Side-chain replacements in a minibinder against a halobacterial UspA domain

The starting design is a 67-residue minibinder modelled with its second strand paired to a strand of the target, a UspA domain-containing protein from Halobacteria.

Target sequence: MTVLVAVKEAENSHNVLEAAETLARQFDDELEVLHVLSRDEFVNLEQTSVSETADAVDPNEVREIAASIASEIAEPVVDEFVATGAVGDAAGEIISLAKRRDARYIVIGVRKRSAVGKAVFGSTAQQVLTSVDRPTLAVPRVSETPE

Starting binder sequence: GKLPEDVTYIPPGKLPDVELEPGMVILVLKENASPERKKYFLDAVKFLRKLREEDPDFPYGAYVLIN

A model of the two together, with the target as the first chain:
């Protein structure tokens, strides 16, 4: 089966990826690493395209860029994984892929904004945690920068 | 199966109020999930407890059912 982990940024994904790898190894599951490009990031890619043409960016190429981002984030942290990219609403794409893979576990990062250690569940985390029908591990992201 | 004593029930709409200790991870499942998915939840709870007992640096776990 599959453990699906969603990652956003390299600098705060290390412990999220380690937790996901630990689960995947325990249950002899495939680790699948997902990166979702937002609509804003998709628009920015269109504006910064090296192409001089007026052609629209191929959605499949954007998904491949997102998969490359997932691979770049995961490669220095975990040994074996499959990288997957998507474009759109992060919560929706996480839920959709988890269903397509029949994922055993979903792993997501959540941010810590409080000096007293309280979690702040952003909109993506809240949507995933309240919508999914399978066990989901929420991991507070650890920044590479000092507190 | 029987829920472990450290599994907490959270009513709908309370999820943003869950307090995370530094280094804590939270495993979440809807209470109305299938028996198979509840088994996966309990399997992960048992594993995460074992890891914390064997490795004091492993993230502390909280295990939550929501409605």
């Amino acid at each position: 089966m599959t453990v699906l982990v969603a990652v956003k940024e390299a600098e705060n994904s290390h412990n999220v990826l380690e937790a996901a790898e630990t689960l995947a190894r325990q249950f002899d599951d495939e680790l699948e690493v997902l990166h979702v490009l937002s609509r804003d990031e998709f628009v920015n890619l269109e504006q910064t395209s090296v192409s001089e043409t007026a052609d629209a960016v191929d959605p499949n190429e954007v998904r491949e860029i997102a998969a490359s981002i997932a691979s770049e984030i995961a490669e220095p942290v975990v040994d074996e994984f499959v990288a997957t990219g998507a474009v759109g609403d992060a919560a929706g794409e996480i839920i959709s892929l988890a269903k397509r893979r029949d994922a055993r576990y979903i792993v997501i990062g959540v941010r810590k904004r409080s000096a007293v250690g309280k979690a702040v569940f952003g909109s993506t985390a809240q949507q995933v945690l309240t919508s999914v029908d399978r066990p989901t591990l929420a991991v507070p992201r650890v920044s590479e920068t000092p507190e | 199966g029987k829920l472990p004593e450290d599994v907490t029930y959270i009513p709908p709409g309370k999820l943003p109020d869950v307090e995370l200790e530094p280094g804590m991870v939270i495993l979440v499942l809807k209470e109305n999930a299938s028996p198979e998915r509840k088994k996966y939840f309990l399997d992960a709870v048992k594993f995460l407890r074992k890891l914390r007992e064997e490795d004091p640096d492993f993230p502390y776990g909280a295990y939550v059912l929501i409605n």

Every structure here is a prediction, and every outcome is computed from the modelled interface rather than measured.

Binder I26 and V28 form backbone hydrogen bonds with target A138 and T136, while binder V25, L27 and L29 cover the target's surface between R134 and V139. On one side, the binder's second helix runs from R37, salt-bridged to target D102 and D133, to F47, against the target helix bearing T22 and F27. On the other, binder L15 touches target F121, L129 and T130, and binder E19 and L20 meet the target loop at K118 and A119. Each variant is compared with the parent sequence, the best design up to that point.

L15N+L29V+R37Q ranks about the same as the starting design, which stays the parent. Binder Q37 gives up the salt bridges but still touches target R134 and P135, and the smaller binder V29 keeps P135. In the first helix, N15 trades its packing partners for target V120 and a hydrogen bond to the F121 backbone. The salt bridges appear dispensable in this combination.

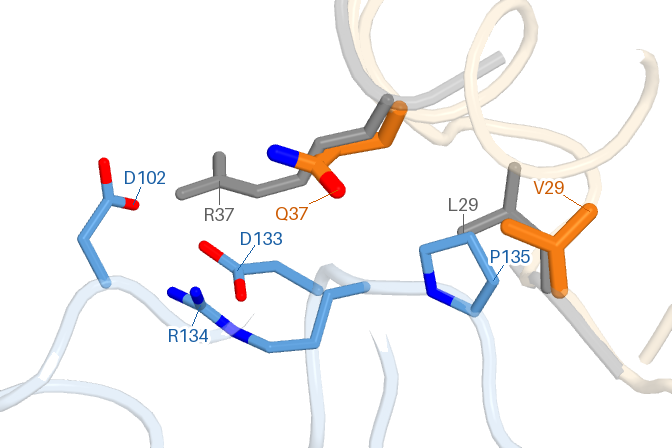
R37Q and L29V beside target D102, D133, R134 and P135, with old side chains gray, new ones orange and target residues blue. These views use one predicted model apiece and draw its polar contacts as dashes; the text goes by what most predictions agree on, which may be fewer bonds.

R37D+Y40L+A44F is predicted to bind far more weakly, and no reliable placement emerges. Aspartate at binder position 37 would face the acidic target D102 and D133, and phenylalanine may crowd the spot where alanine meets target Y105. Binder Y40 also loses its ring, so the cause cannot be singled out.

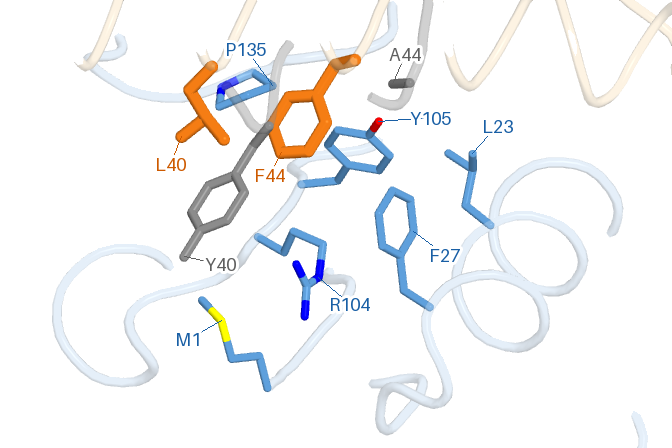
A44F and Y40L near target L23, F27, R104 and Y105.

E21Q+M24L+L27Q ranks much worse. Binder loop positions 21 and 24 have little target contact before or after. Binder Q27 still touches target L137 and adds a hydrogen bond to Y105, but the second helix loses some packing on target Y105 and L23. A polar amide on this hydrophobic patch is the likeliest cost, though it is not tested alone.

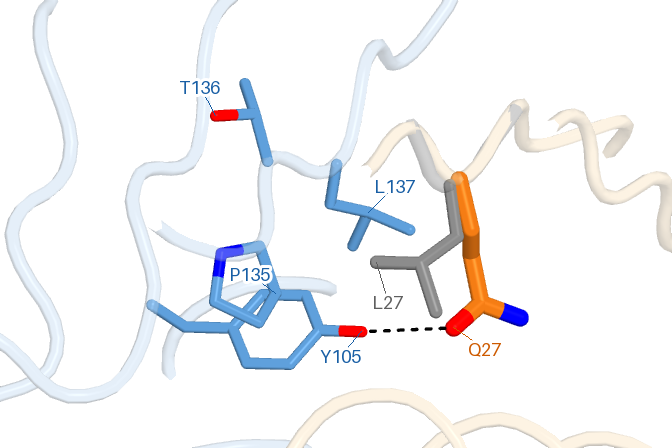
L27Q with target Y105, P135, T136 and L137.

With V18Q, predicted binding is essentially unchanged. This binder loop residue grazes target A119 as valine and K118 as glutamine, so its side chain probably contributes little.

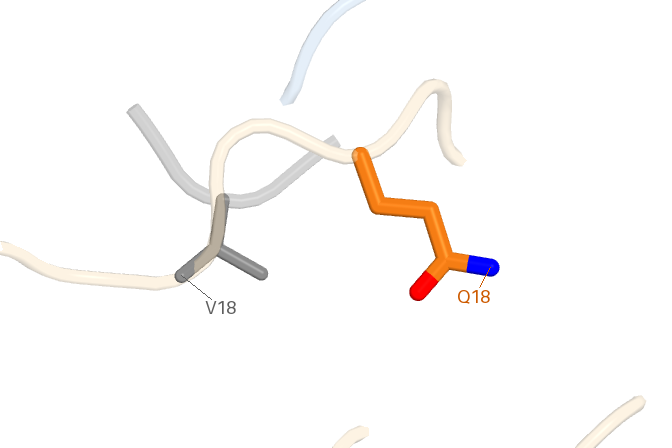
V18Q, with the old binder laid onto the new pose and no target residue close enough to draw.

I26K is expected to be a much weaker binder, and the model cannot dock it with confidence. Lysine could in principle keep the backbone hydrogen bond to target A138. However, it would bring a charge into nonpolar surroundings near target F121, which may destabilize the strand pairing or the binder's own fold.

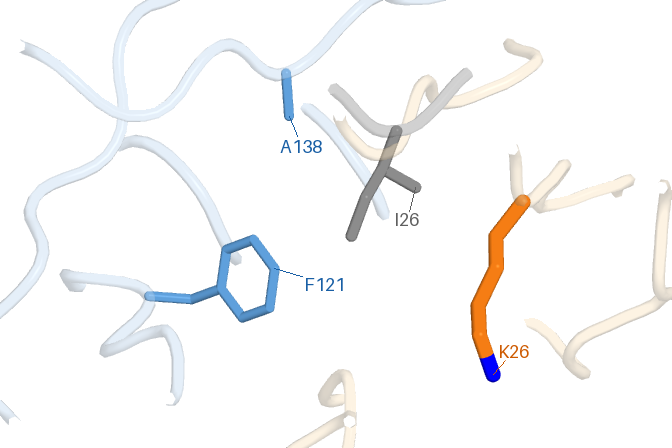
I26K laid onto the earlier pose, beside target F121 and A138.

V25I+F47Y ranks better and becomes the parent sequence. Binder I25 offers a slightly larger hydrophobic group to the same target L137 and V139. Binder Y47 keeps target T22 and Q26, polar neighbors that may suit its hydroxyl, while losing L23 and F27. Binder E19 also gains a salt bridge to target K118. Neither replacement can be credited separately.

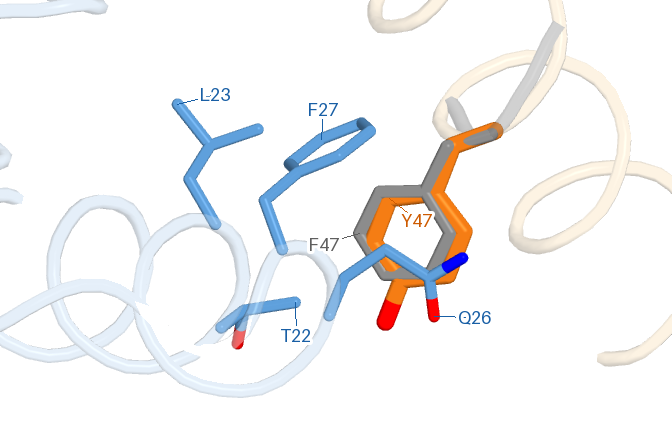
F47Y against target T22, L23, Q26 and F27.

Y40D leaves the ranking about level and is not kept. In the binder's second helix, aspartate loses target M1 but gains a salt bridge to R104 and contact with P135, and the backbone hydrogen bond to Y105 survives. The charge pair plausibly compensates for the lost ring.

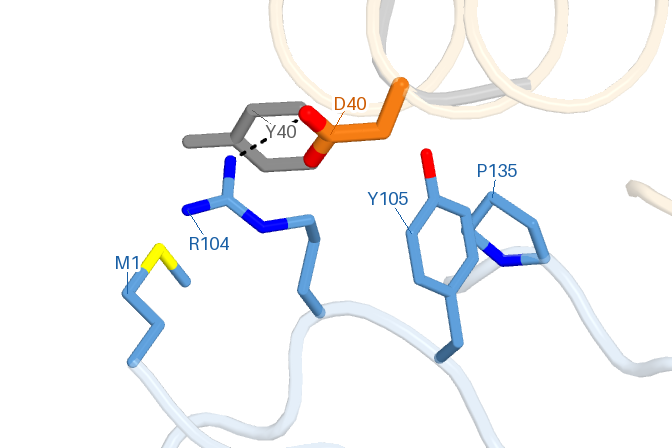
Y40D among target M1, R104, Y105 and P135.

E21D makes no appreciable difference to predicted binding. Both acidic side chains only brush target G117 from the binder's loop, so shortening one probably matters little.

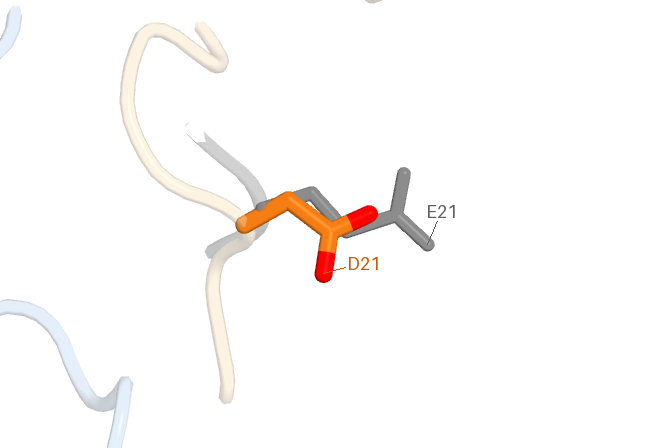
E21D, with no target residue near enough to show.

E19R+L20E is predicted to impair binding severely. The binder adopts a different pose in which neither residue holds a steady contact. Arginine removes the salt bridge with target K118 and would repel that lysine, while glutamate replaces the leucine resting on target A119 and P140. Either change could dislodge the loop.

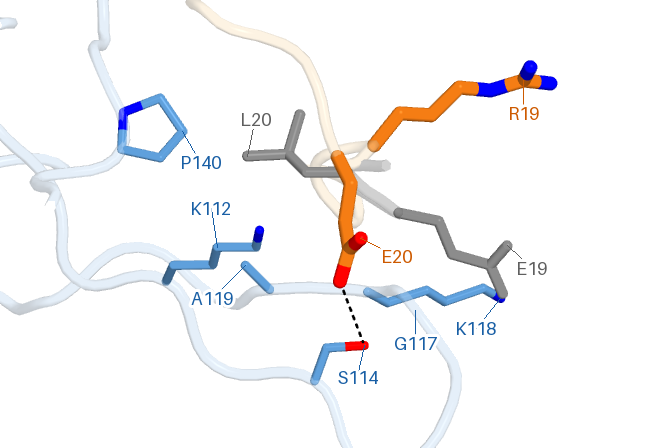
L20E and E19R with target K112, G117, K118, A119 and P140.

E19K+L27A+L29M ranks far below the parent sequence and yields no dependable complex. Binder K19 would put like charge by target K118, and binder A27 removes most of the side chain covering target P135 and L137. Methionine also alters the shape offered to target R134 and P135, leaving several possible causes.

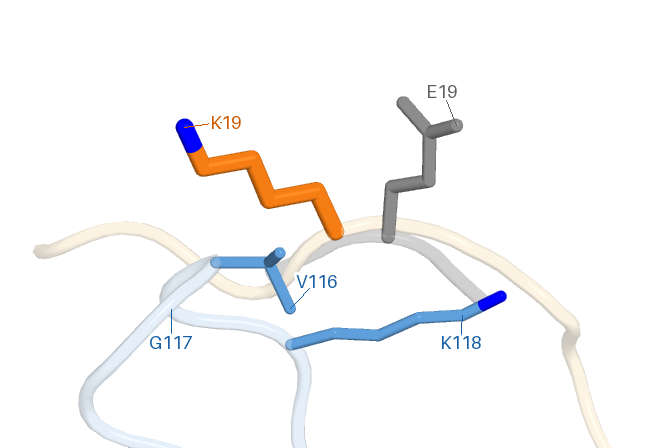
E19K near target V116, G117 and K118.

P59A is predicted to improve binding and is carried forward. Position 59, in the binder's third strand, has no steady target contact in either form. Elsewhere, binder L15 picks up target Q126 and T130, and binder D17 takes over the K118 salt bridge from E19. Removing proline may let the backbone settle differently, but any benefit appears indirect.

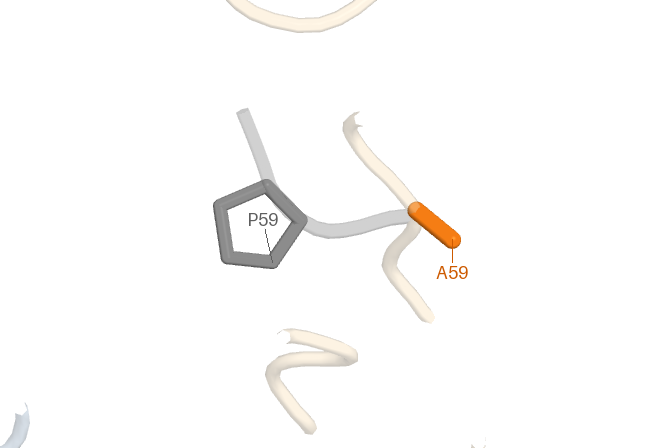
P59A, with no target residue within drawing range.

For L20I+V28I, the ranking hardly moves. Binder I20 keeps the backbone hydrogen bond to target G117 and extends its packing from A119 and P140 to K112, G117 and K118. Binder I28, like valine, touches target L129 and pairs with T136. Both sites seem to accept a similar hydrophobic residue, and the extra contacts bring no evident gain.

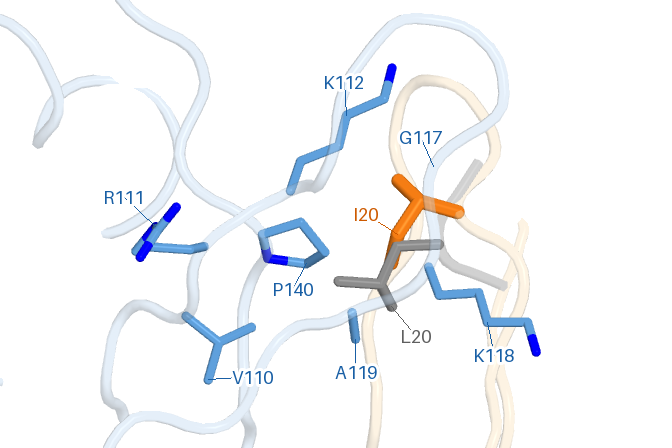
L20I beside target K112, G117, K118, A119 and P140.

L27P+L29N+K30R is expected to be a far weaker binder. The pose shifts, binder positions 27 and 29 leave the target, and binder I25 and I26 lose their hold on target L137, A138 and V139. Binder R30 keeps a hydrogen bond to the target T130 backbone and adds L129. Proline lacks a backbone NH and fits poorly within a strand, making it a suspect alongside the polar asparagine.

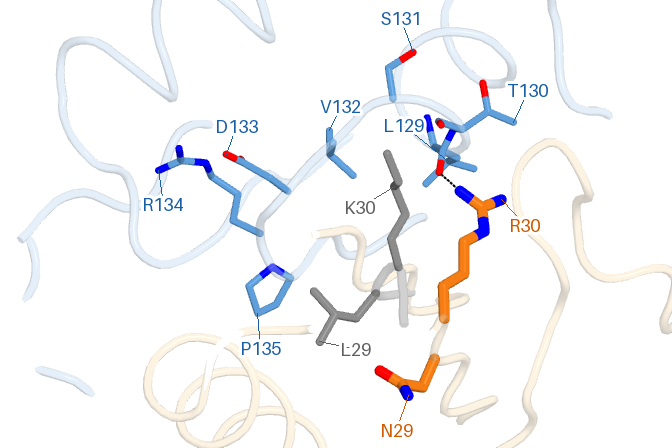
K30R and L29N near target L129, T130, R134 and P135.

L20I alone ranks level with the parent sequence, which is retained. The binder loop keeps its backbone hydrogen bond to target G117 and its packing on A119, but loses P140. This suggests that the accompanying V28I was also roughly neutral.

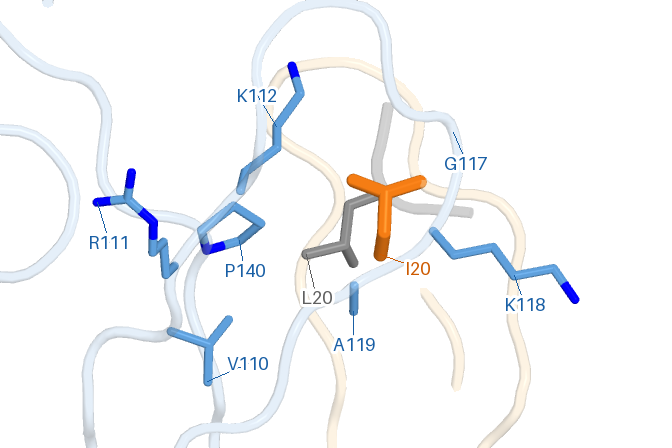
L20I with target G117, K118, A119 and P140.

D17E+M24E+K46A is predicted to bind more tightly and becomes the parent sequence. Binder E17, in the first helix, loses the salt bridge to target K118. Loop position 24 still only skims target A138 and P140, and second-helix position 46 stays clear of the target. The contacts do not explain the gain. All three replacements are carried forward together.

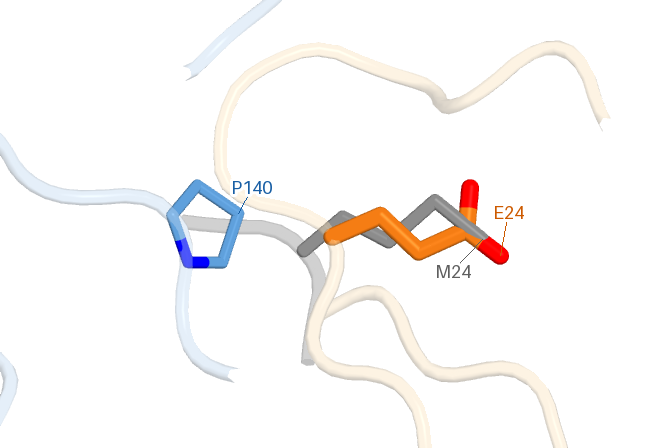
M24E next to target P140.

L20E+I25S+V28I ranks far worse. Binder E20 moves from target A119 to K112, R113, S114 and G117, hydrogen-bonding to the R113 backbone. The small, polar binder S25 scarcely reaches target L137 and V139, while binder I28 preserves valine's contacts. Since V28I was tolerated earlier, lost hydrophobic packing at 20, 25 or both is the likelier explanation.

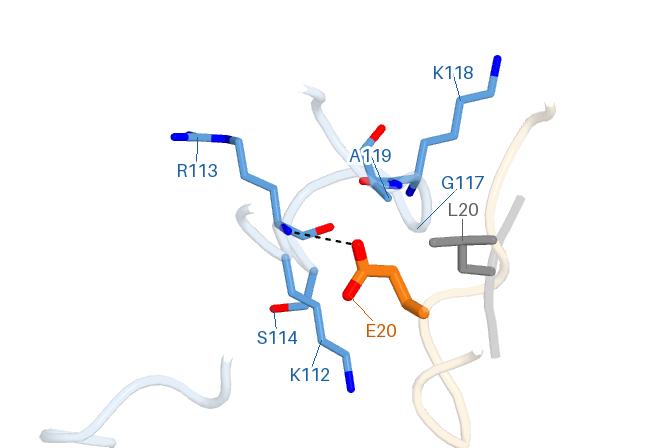
L20E near target K112, R113, S114, G117 and A119, with the old binder laid onto the new pose.

With I26Q+L29E, binding is predicted to be much weaker. Binder position 26 loses target F121 and its backbone pairing with A138, and position 29 loses R134 and P135. In the shifted pose, binder E19 and E21 form salt bridges with target R113 and K118, which apparently cannot make up for the detached strand.

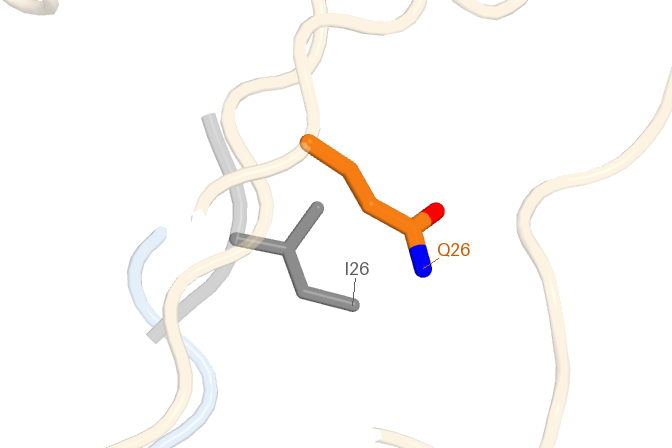
I26Q, with the old binder laid onto the new pose and no target residue close enough to draw.

V28D is predicted to impair binding greatly, leaving no trustworthy pose. Binder V28 rests on target L129 while its backbone pairs with T136. Aspartate would place a charge against that leucine and is a poor strand former, which may explain why it fares so differently from isoleucine.

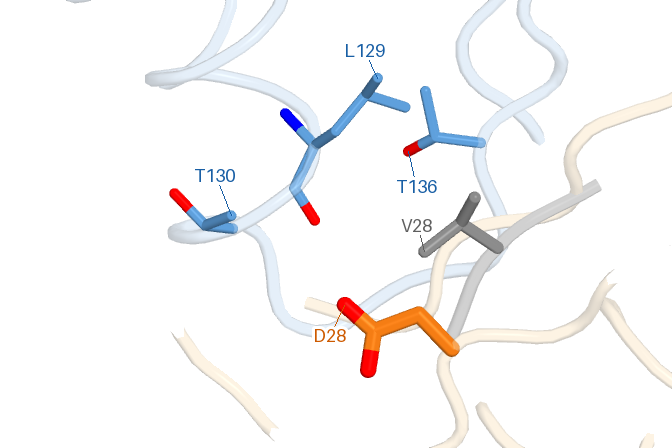
V28D laid onto the earlier pose, beside target L129, T130 and T136.

The best design overall carries D17E+M24E+V25I+K46A+F47Y+P59A. It ranks far better than the starting design, and its interface is predicted with confidence.

Final binder sequence: GKLPEDVTYIPPGKLPEVELEPGEIILVLKENASPERKKYFLDAVAYLRKLREEDPDFAYGAYVLIN

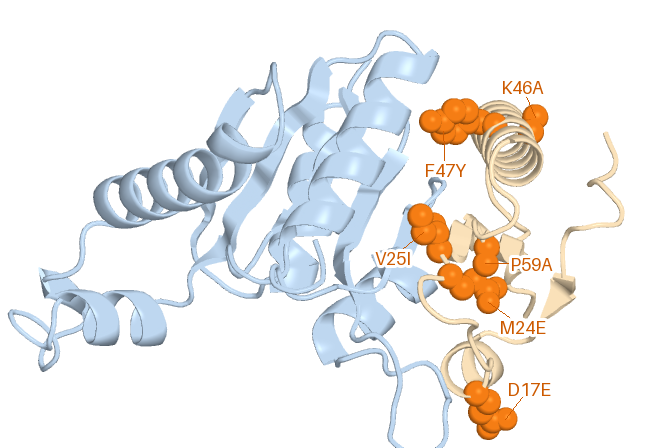
The whole final complex, with the target pale blue, the binder pale orange and side chains that differ from the start as orange spheres.

Above all, the predictions favor a hydrophobic binder strand at positions 25 to 29, paired with target T136 and A138. They favor isoleucine at 26 by target F121, valine or isoleucine at 28 against L129 and at 25 against L137 and V139, leucine at 27 on L137, and leucine or valine at 29 on P135. Every variant that puts a polar residue, charge or proline in this stretch ranks far worse, although only I26K and V28D isolate the effect.

Around that strand, the predictions favor leucine or isoleucine at binder position 20 against target A119 and an aromatic residue at 47 against target T22 and Q26. Binder position 40 accepts tyrosine or aspartate near target R104, and 37 appears to accept arginine or glutamine. On the less certain evidence of combined replacements, they disfavor positive charge at binder 19, acidic residues at 20 and 37, and bulk at 44. Added salt bridges do not reliably improve the ranking, whereas replacements away from the interface, such as P59A, can.